The target was the N-terminal domain of a molybdenum-binding protein from Methanopyri.

Target sequence: MECRVKVFLCADGRPVMGPGRYALLKAISEEGTVKGAAERLGWSYGYARRSIEALERAFGRKVVQTERGGPEGGRASLTDFGRKLVEEYERAMKEVREKGLKPIL

Starting nanobody, numbered sequentially along the chain: QVQLQESGGGLVQAGGSLRLSCAASGYSISSFDNAWYRQAPGKEREFVAAISTSGILEYADSVKGRFTISRDNAKNTVYLQMNSLKPEDTAVYYCAASRISRGQFRRYWGQGTQVTVSS

Folding the sequences together gives this model.
């Protein structure tokens, strides 16, 4: 039997970004659209949008920036703050693994 | 440890300009993300502008092209230049310093400075 751990980034002591929201931001950075990221995760577009909005409310900062696109829709990328969230989450996962624990993704 | 004090607020006519200052003590501003927020009566505090440790700028859509955030590391001071002011810019303006470390987002606030834009 093996213990697994769930990693959260916190704002003001409250957990706000766990594995699911981390996966969403990572997918956005790789896919270049919120729709594509949601599809990769098996999420509805609406759920992905609400997840982004919840992060932005919790931190009071934009995490994803969007640009209007042509016929194929808009593009999305992480803001500088959003990239810092992803980097910090990955650093935390690395630390957990270095202690011999297994993070849930 | 981190202390922030805003100044430069006041009453200004629509179309006018103000420059807010945020003097920091206890830490170097270059080690933090620095931001301005504002709160109008009866509304939630909202983001205005930020400058990251690497110098990347972010603005709320409502202020893009009118407001400029900057910093002077030698004076340990963050600025908000506000041009083309509108009555809807009336609010208490707060500076903030933040960092993400060890899984925590921490943010420190100033006490705020009132900006009033008359029509």
């Amino acid at each position: 039997m093996e213990c697994r751990v769930k990693v959260f980034l916190c704002a003001d002591g409250r957990p706000v970004m766990g594995p699911g929201r981390y996966a969403l931001l990572k997918a956005i950075s790789e896919e270049g659209t919120v729709k594509g990221a949601a599809e990769r995760l098996g999420w509805s577009y609406g759920y992905a949008r609400r997840s982004i909005e919840a992060l932005e409310r919790a931190f009071g900062r934009k995490v994803v920036q969007t640009e209007r696109g042509g016929p194929e829709g808009g593009r999305a990328s992480l803001t500088d703050f959003g990239r810092k969230l992803v980097e910090e989450y990955e650093r935390a996962m690395k630390e957990v693994r270095e202690k011999g624990l297994k993070p849930i993704l | 440890q981190v202390q922030l004090q805003e100044s430069g607020g006041g009453l200004v006519q629509a179309g006018g300009s103000l420059r807010l200052s945020c003097a920091a003590s206890g830490y170097s501003i270059s080690s933090f993300d620095n931001a301005w927020y504002r709160q109008a009566p009866g509304k939630e505090r909202e983001f205005v502008a930020a400058i990251s440790t690497s110098g990347i700028l972010e603005y709320a859509d409502s202020v893009k092209g009118r407001f400029t955030i900057s910093r002077d590391n030698a004076k340990n001071t963050v600025y908000l230049q506000m041009n083309s002011l509108k009555p809807e810019d009336t609010a208490v303006y707060y500076c903030a310093a933040s960092r993400i470390s060890r899984g925590q987002f921490r943010r420190y606030w100033g006490q705020g400075t009132q900006v009033t834009v008359s029509s």

All structures and outcomes here were computed rather than measured, and real binding may differ.

The Phe105Leu variant, modelled in complex with the target, was seemingly a weaker binder than the starting design. In the binder's CDR3 loop, Phe105 had rested against target Ala11, Phe59 and Phe81 while its backbone paired with that of target Cys10. With leucine, no reliable binding geometry emerged, perhaps because the smaller side chain filled this aromatic patch less well.

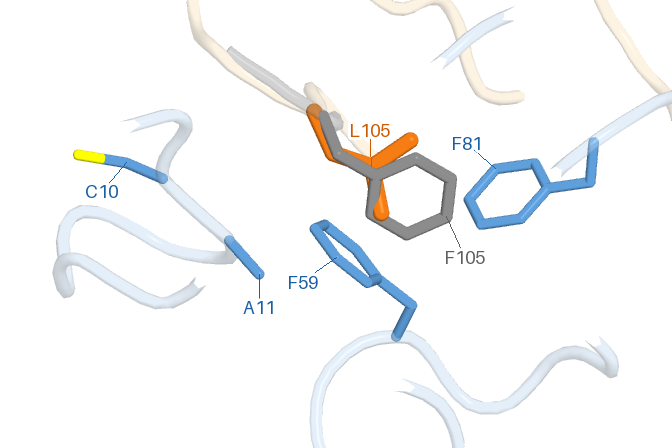
Phe105Leu, with the old side chain gray, the new one orange, and target Cys10, Ala11, Phe59 and Phe81 blue. The close-ups each come from a single predicted structure, whose polar contacts are dashed; the text counts only contacts that most of the models share.

Adding Gly103Ser/Arg107Gly to the starting binder was expected to make binding far weaker. In CDR3, Gly103 had hydrogen-bonded through its backbone to target Cys10 and Glu88, and Arg107 had bonded to the backbone of target Phe59. The variant could not be placed with confidence. Serine may have crowded a close approach, but the two replacements could not be judged separately.

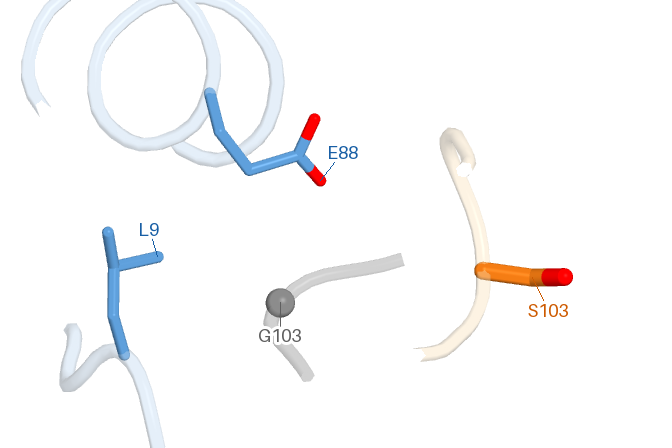
Gly103Ser, overlaid on the earlier pose, beside target Leu9 and Glu88.

The model suggested that Ile100Leu left affinity higher than before, and this design became the current lead. The CDR3 leucine still lay against target Lys84, Leu85 and Glu88, though no longer against Phe81. Elsewhere, binder Arg107 gained a salt bridge and a backbone hydrogen bond with target Asp12, plus a bond to the backbone of target Ala58. A like-charge approach between binder Asp33 and target Asp80 also disappeared. Moving the side chain's branch point may have let the whole loop settle better.

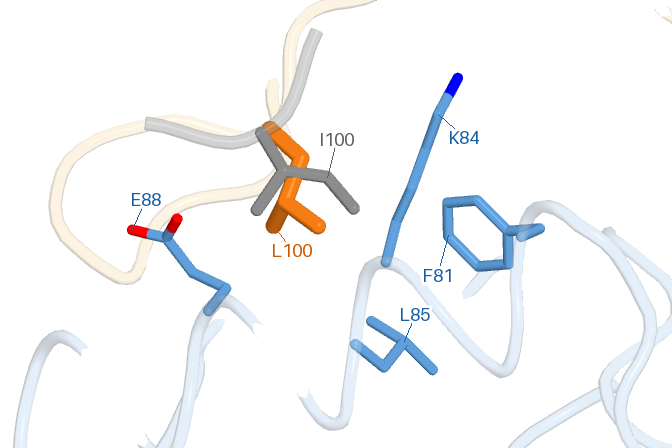
Ile100Leu among target Phe81, Lys84, Leu85 and Glu88.

The predicted interaction of the Ser101Lys/Arg107Met variant lost strength against the current lead. At CDR3 position 101, lysine only grazed target Glu88, as serine had. Methionine gave up the arginine's bonds to target Asp12, Ala58 and Phe59 and made little contact in return, a plausible though unisolated cause of the decline.

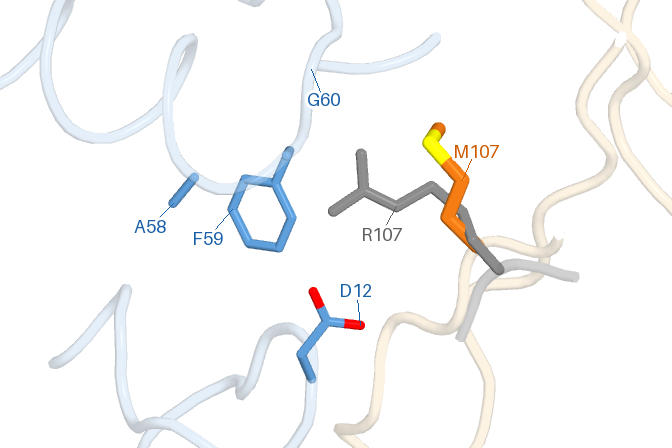
Arg107Met with target Asp12, Ala58, Phe59 and Gly60.

Modelled with the target, the Thr53Tyr/Ser101Lys design appeared to be a much weaker binder. Thr53 in CDR2 had only brushed target Lys84, and binder Ser101 was equally peripheral, yet the variant found no dependable position. The old contacts did not explain so large a loss.

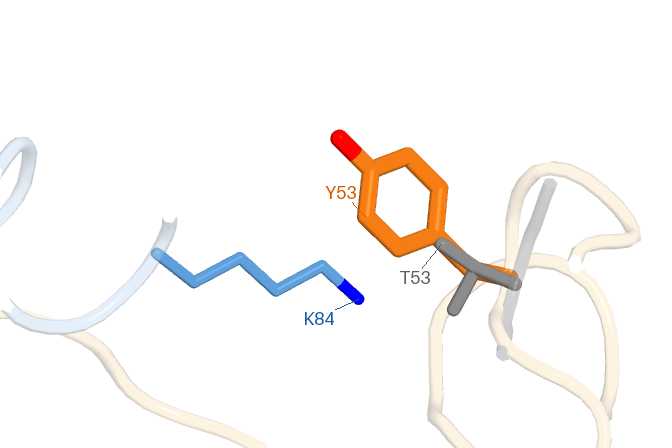
Thr53Tyr beside target Lys84.

Introducing Glu58Phe/Arg102Asn was predicted to weaken binding greatly. Glu58 in CDR2 had formed a salt bridge with target Arg61, whereas Arg102 in CDR3 had held target Glu88 through its backbone. The new complex was too uncertain to read. Since phenylalanine cannot form a salt bridge and asparagine retains the backbone groups, suspicion fell mainly on position 58.

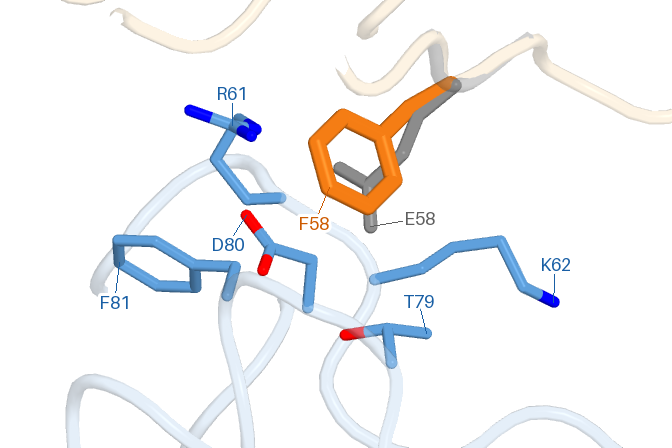
Glu58Phe, overlaid on the earlier pose, near target Arg61, Lys62, Asp80 and Phe81.

According to the model, Ser52Arg/Leu100Thr left affinity far lower than before. Ser52 in CDR2 had scarcely reached target Asp80 and Lys84, while binder Leu100 had covered the target helix at Lys84, Leu85 and Glu88. No convincing complex resulted. Threonine may have offered too little nonpolar surface, or arginine may have been unwelcome near the target's lysine.

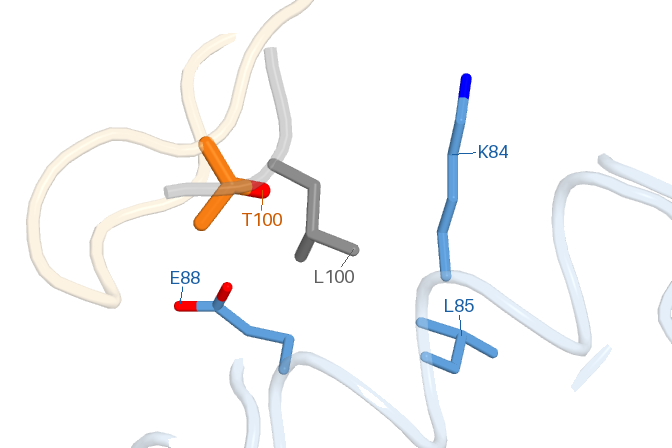
Leu100Thr, superimposed on the earlier pose, with target Lys84, Leu85 and Glu88.

The computed interaction of the Phe105Arg/Arg107Phe variant lost much of the current lead's strength. The exchange put a charge where the binder's ring had met target Phe59 and Phe81, and a ring where its arginine had paired with target Asp12. Either mismatch could have accounted for the lack of a well-defined binding mode.

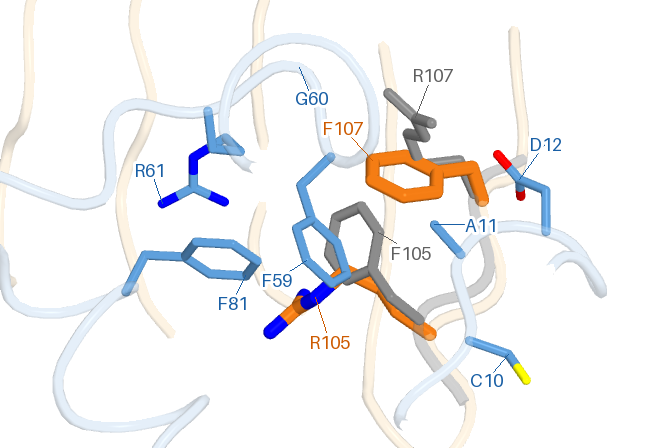
Phe105Arg/Arg107Phe, overlaid on the earlier pose, with target Cys10, Asp12, Phe59 and Phe81.

The Arg106Asp/Arg107Gly design, as modelled, seemed a far weaker binder. Arg106 in CDR3 had lain at the fringe of target Asp12 and Gly13, next to the salt bridge made by binder Arg107. The variant's placement was unresolved, but removing both positive charges and adding a negative one may have turned attraction to Asp12 into repulsion.

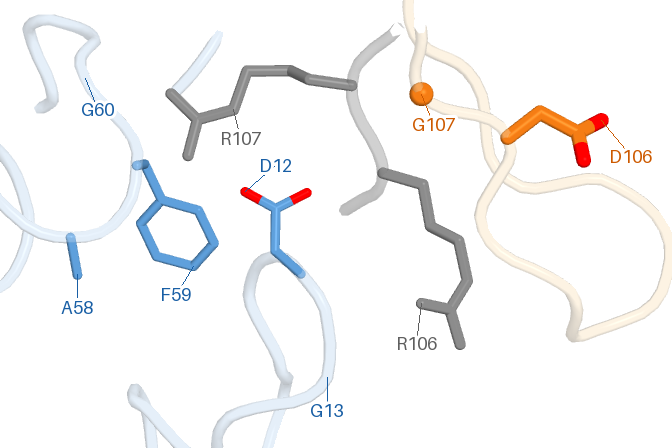
Arg106Asp/Arg107Gly, superimposed on the earlier pose, near target Asp12, Gly13, Ala58 and Phe59.

Adding Arg102Gly/Phe105Leu was expected to make binding weaker. Glycine preserved the backbone bond to target Glu88, and this time leucine did sit against target Phe59 and Phe81. However, binder positions 105 and 107 lost their backbone bonds to target Asp12, and binder Asp33 again approached target Asp80. Together with the earlier single replacement, this suggested that leucine could occupy the patch but seated the loop less well than phenylalanine.

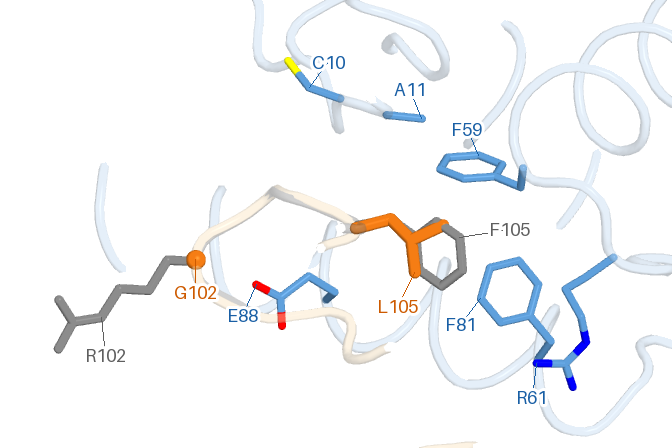
Arg102Gly/Phe105Leu with target Cys10, Phe59, Phe81 and Glu88.

The model indicated that Gln104Trp lowered affinity. The CDR3 tryptophan kept glutamine's contact with target Cys10 and extended to Gly13. Yet binder Phe105 and Arg107 lost their backbone bonds to target Asp12, and Arg107 also released target Ala58. The bulky ring apparently gained packing at the expense of neighbouring hydrogen bonds.

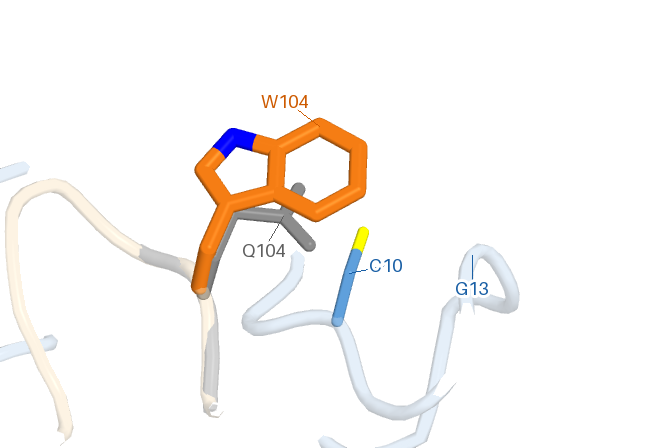
Gln104Trp beside target Cys10 and Gly13.

The predicted interaction of the Ile56Leu/Arg107Thr variant roughly kept the strength of the current lead, which stayed in place. In CDR2, leucine lay against target Asp80 as isoleucine had. Threonine surrendered the salt bridge to target Asp12 and the bonds to Ala58 and Phe59, but retained the backbone bond to Asp12, which binder Gln104 now also contacted. The arginine side chain thus looked dispensable, at least in this pairing.

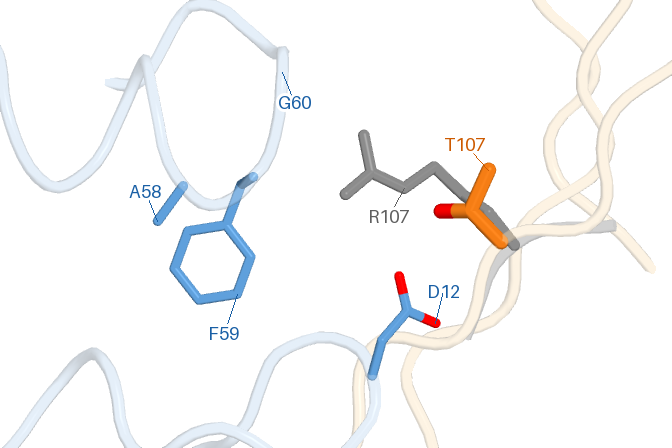
Arg107Thr with target Asp12, Ala58, Phe59 and Gly60.

The Leu100Gln variant, modelled with the target, was seemingly a much weaker binder. Leucine's fit against target Lys84, Leu85 and Glu88 gave way to an ill-defined complex. Although lysine and glutamate end in charges, their stems are hydrocarbon, and with Leu85 they probably formed a nonpolar surface poorly suited to an amide.

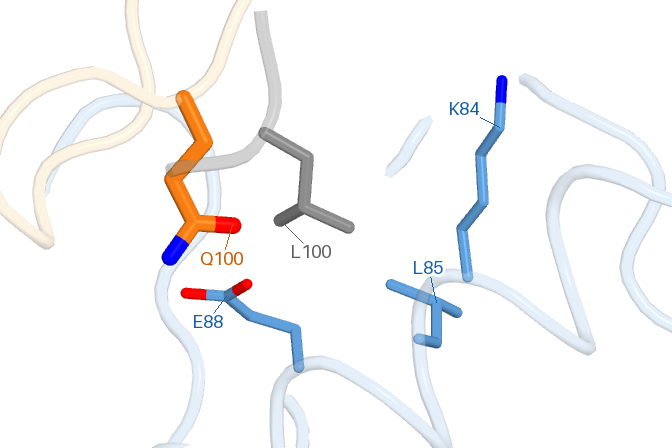
Leu100Gln, overlaid on the earlier pose, among target Lys84, Leu85 and Glu88.

Putting Gly103Asp/Arg107Leu into the binder was predicted to make binding far weaker. No trustworthy arrangement replaced the one in which glycine had bonded to target Cys10 and Glu88. Aspartate would have brought bulk and like charge close to Glu88, while leucine could not pair with target Asp12. Both designs lacking Gly103 fared badly, hinting at a need for glycine, although both also altered binder position 107.

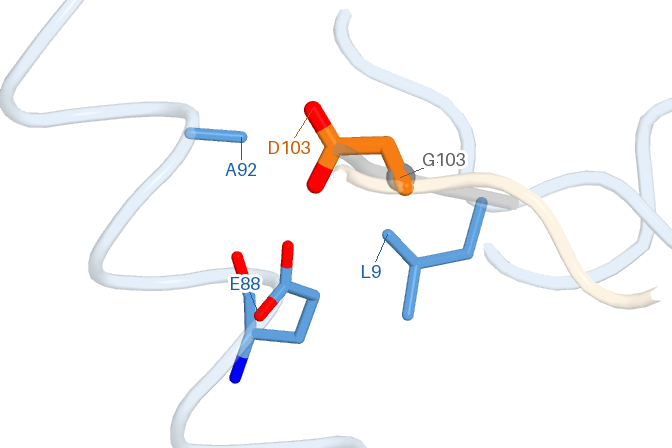
Gly103Asp near target Leu9, Glu88 and Ala92.

The model suggested that Ile56Lys left affinity about where it was, and the replacement was not kept. Lysine still leaned on target Asp80 but came near the like charge of target Arg83. Elsewhere, binder framework Glu44 gained a salt bridge with target Arg57, and binder Glu58 bonded to the backbone of target Lys62. Gains and costs may have cancelled.

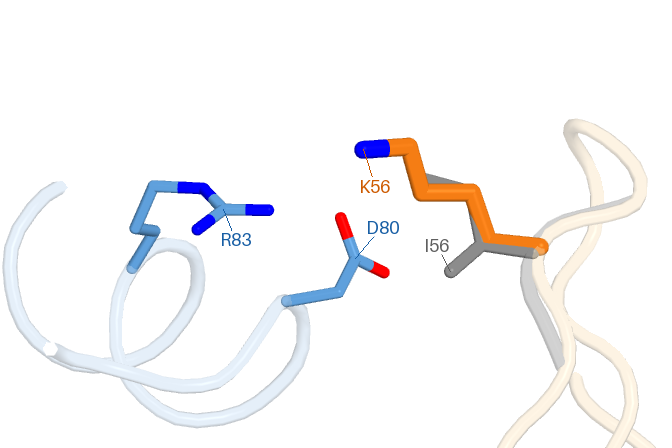
Ile56Lys with target Asp80 and Arg83.

The computed interaction of the Ser101Thr/Gln104Asn variant gained strength over the current lead, and both replacements were carried forward. Threonine, like serine, hardly met target Glu88. Asparagine kept the contact with target Cys10 and added hydrogen bonds to the backbone of target Asp12 and Gly13. Its shorter reach probably suited this loop, although a contribution from threonine could not be excluded.

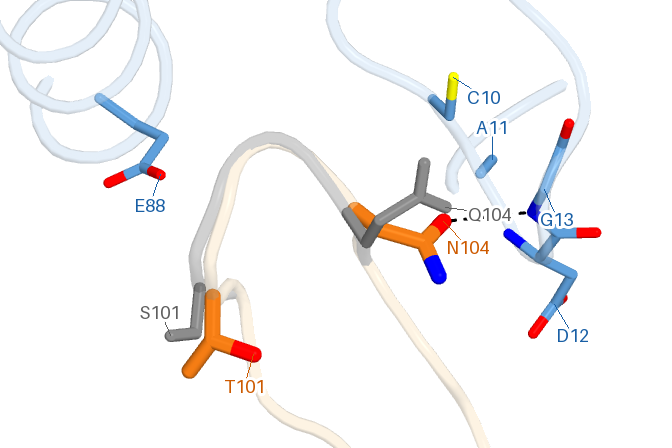
Ser101Thr/Gln104Asn with target Cys10, Asp12, Gly13 and Glu88.

In its modelled complex, the Ser54Asn/Arg107Thr design appeared to be a stronger binder, and it became the current lead. Ser54 in CDR2 had made no consistent contact, whereas asparagine lightly touched target Asp80 and Lys84. Threonine again kept only the backbone bond to target Asp12. These contacts did not readily explain the gain, and neither replacement was tested alone.

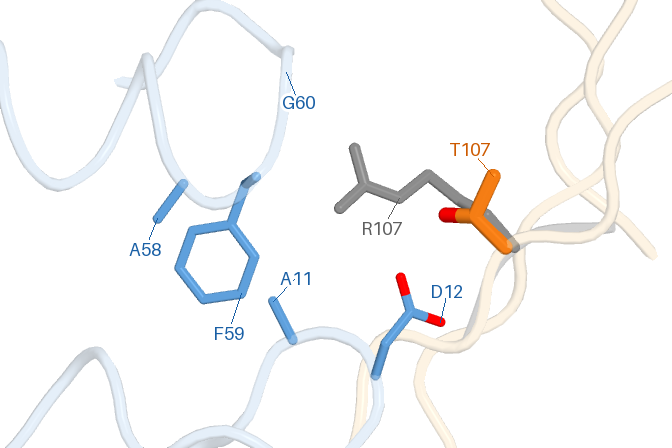
Arg107Thr beside target Ala11, Asp12, Ala58 and Phe59.

That design was the best overall. It carried Ser54Asn/Ile100Leu/Ser101Thr/Gln104Asn/Arg107Thr and was predicted to bind far better than the starting nanobody, with a confidently modelled interface.

Final sequence: QVQLQESGGGLVQAGGSLRLSCAASGYSISSFDNAWYRQAPGKEREFVAAISTNGILEYADSVKGRFTISRDNAKNTVYLQMNSLKPEDTAVYYCAASRLTRGNFRTYWGQGTQVTVSS

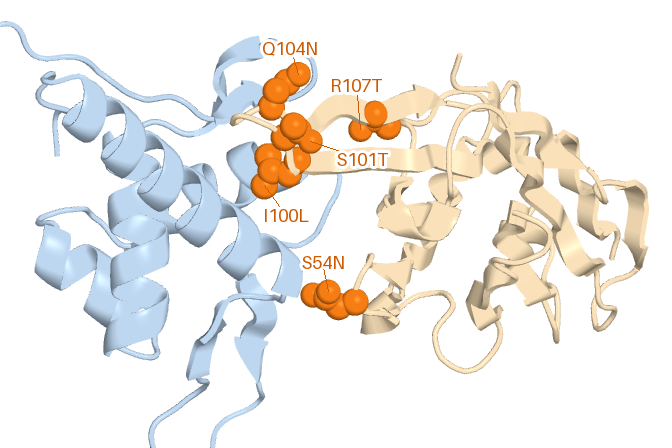
The whole final complex, with the target pale blue, the binder pale orange and side chains that differ from the start as orange spheres.

Against this target, the predictions favored a CDR3 combining nonpolar anchors with backbone hydrogen bonds. Binder Leu100 suited the target helix at Lys84, Leu85 and Glu88, and the ring of binder Phe105 suited target Phe59 and Phe81. Between these anchors, a glycine at 103 and a short amide at 104 followed the target from Cys10 to Gly13. Position 107 could be as small as threonine, which kept its backbone bond to target Asp12, while binder Arg106 supplied the salt bridge in the final design.

Outside CDR3, the favored binder met target Arg61 with the acidic Asp33 and Glu58 and the framework ring of Phe47. Its Tyr37 bonded to the backbone of target Gly60, and its position 56 was comparatively tolerant. The predictions argued against a polar residue at binder position 100, a bulky ring at 104 and loss of the ring at 105. Less certainly, because the evidence came from paired replacements, they also disfavored a side chain at 103, large residues at 52 or 53, loss of the acid at 58, and negative charge facing target Asp12.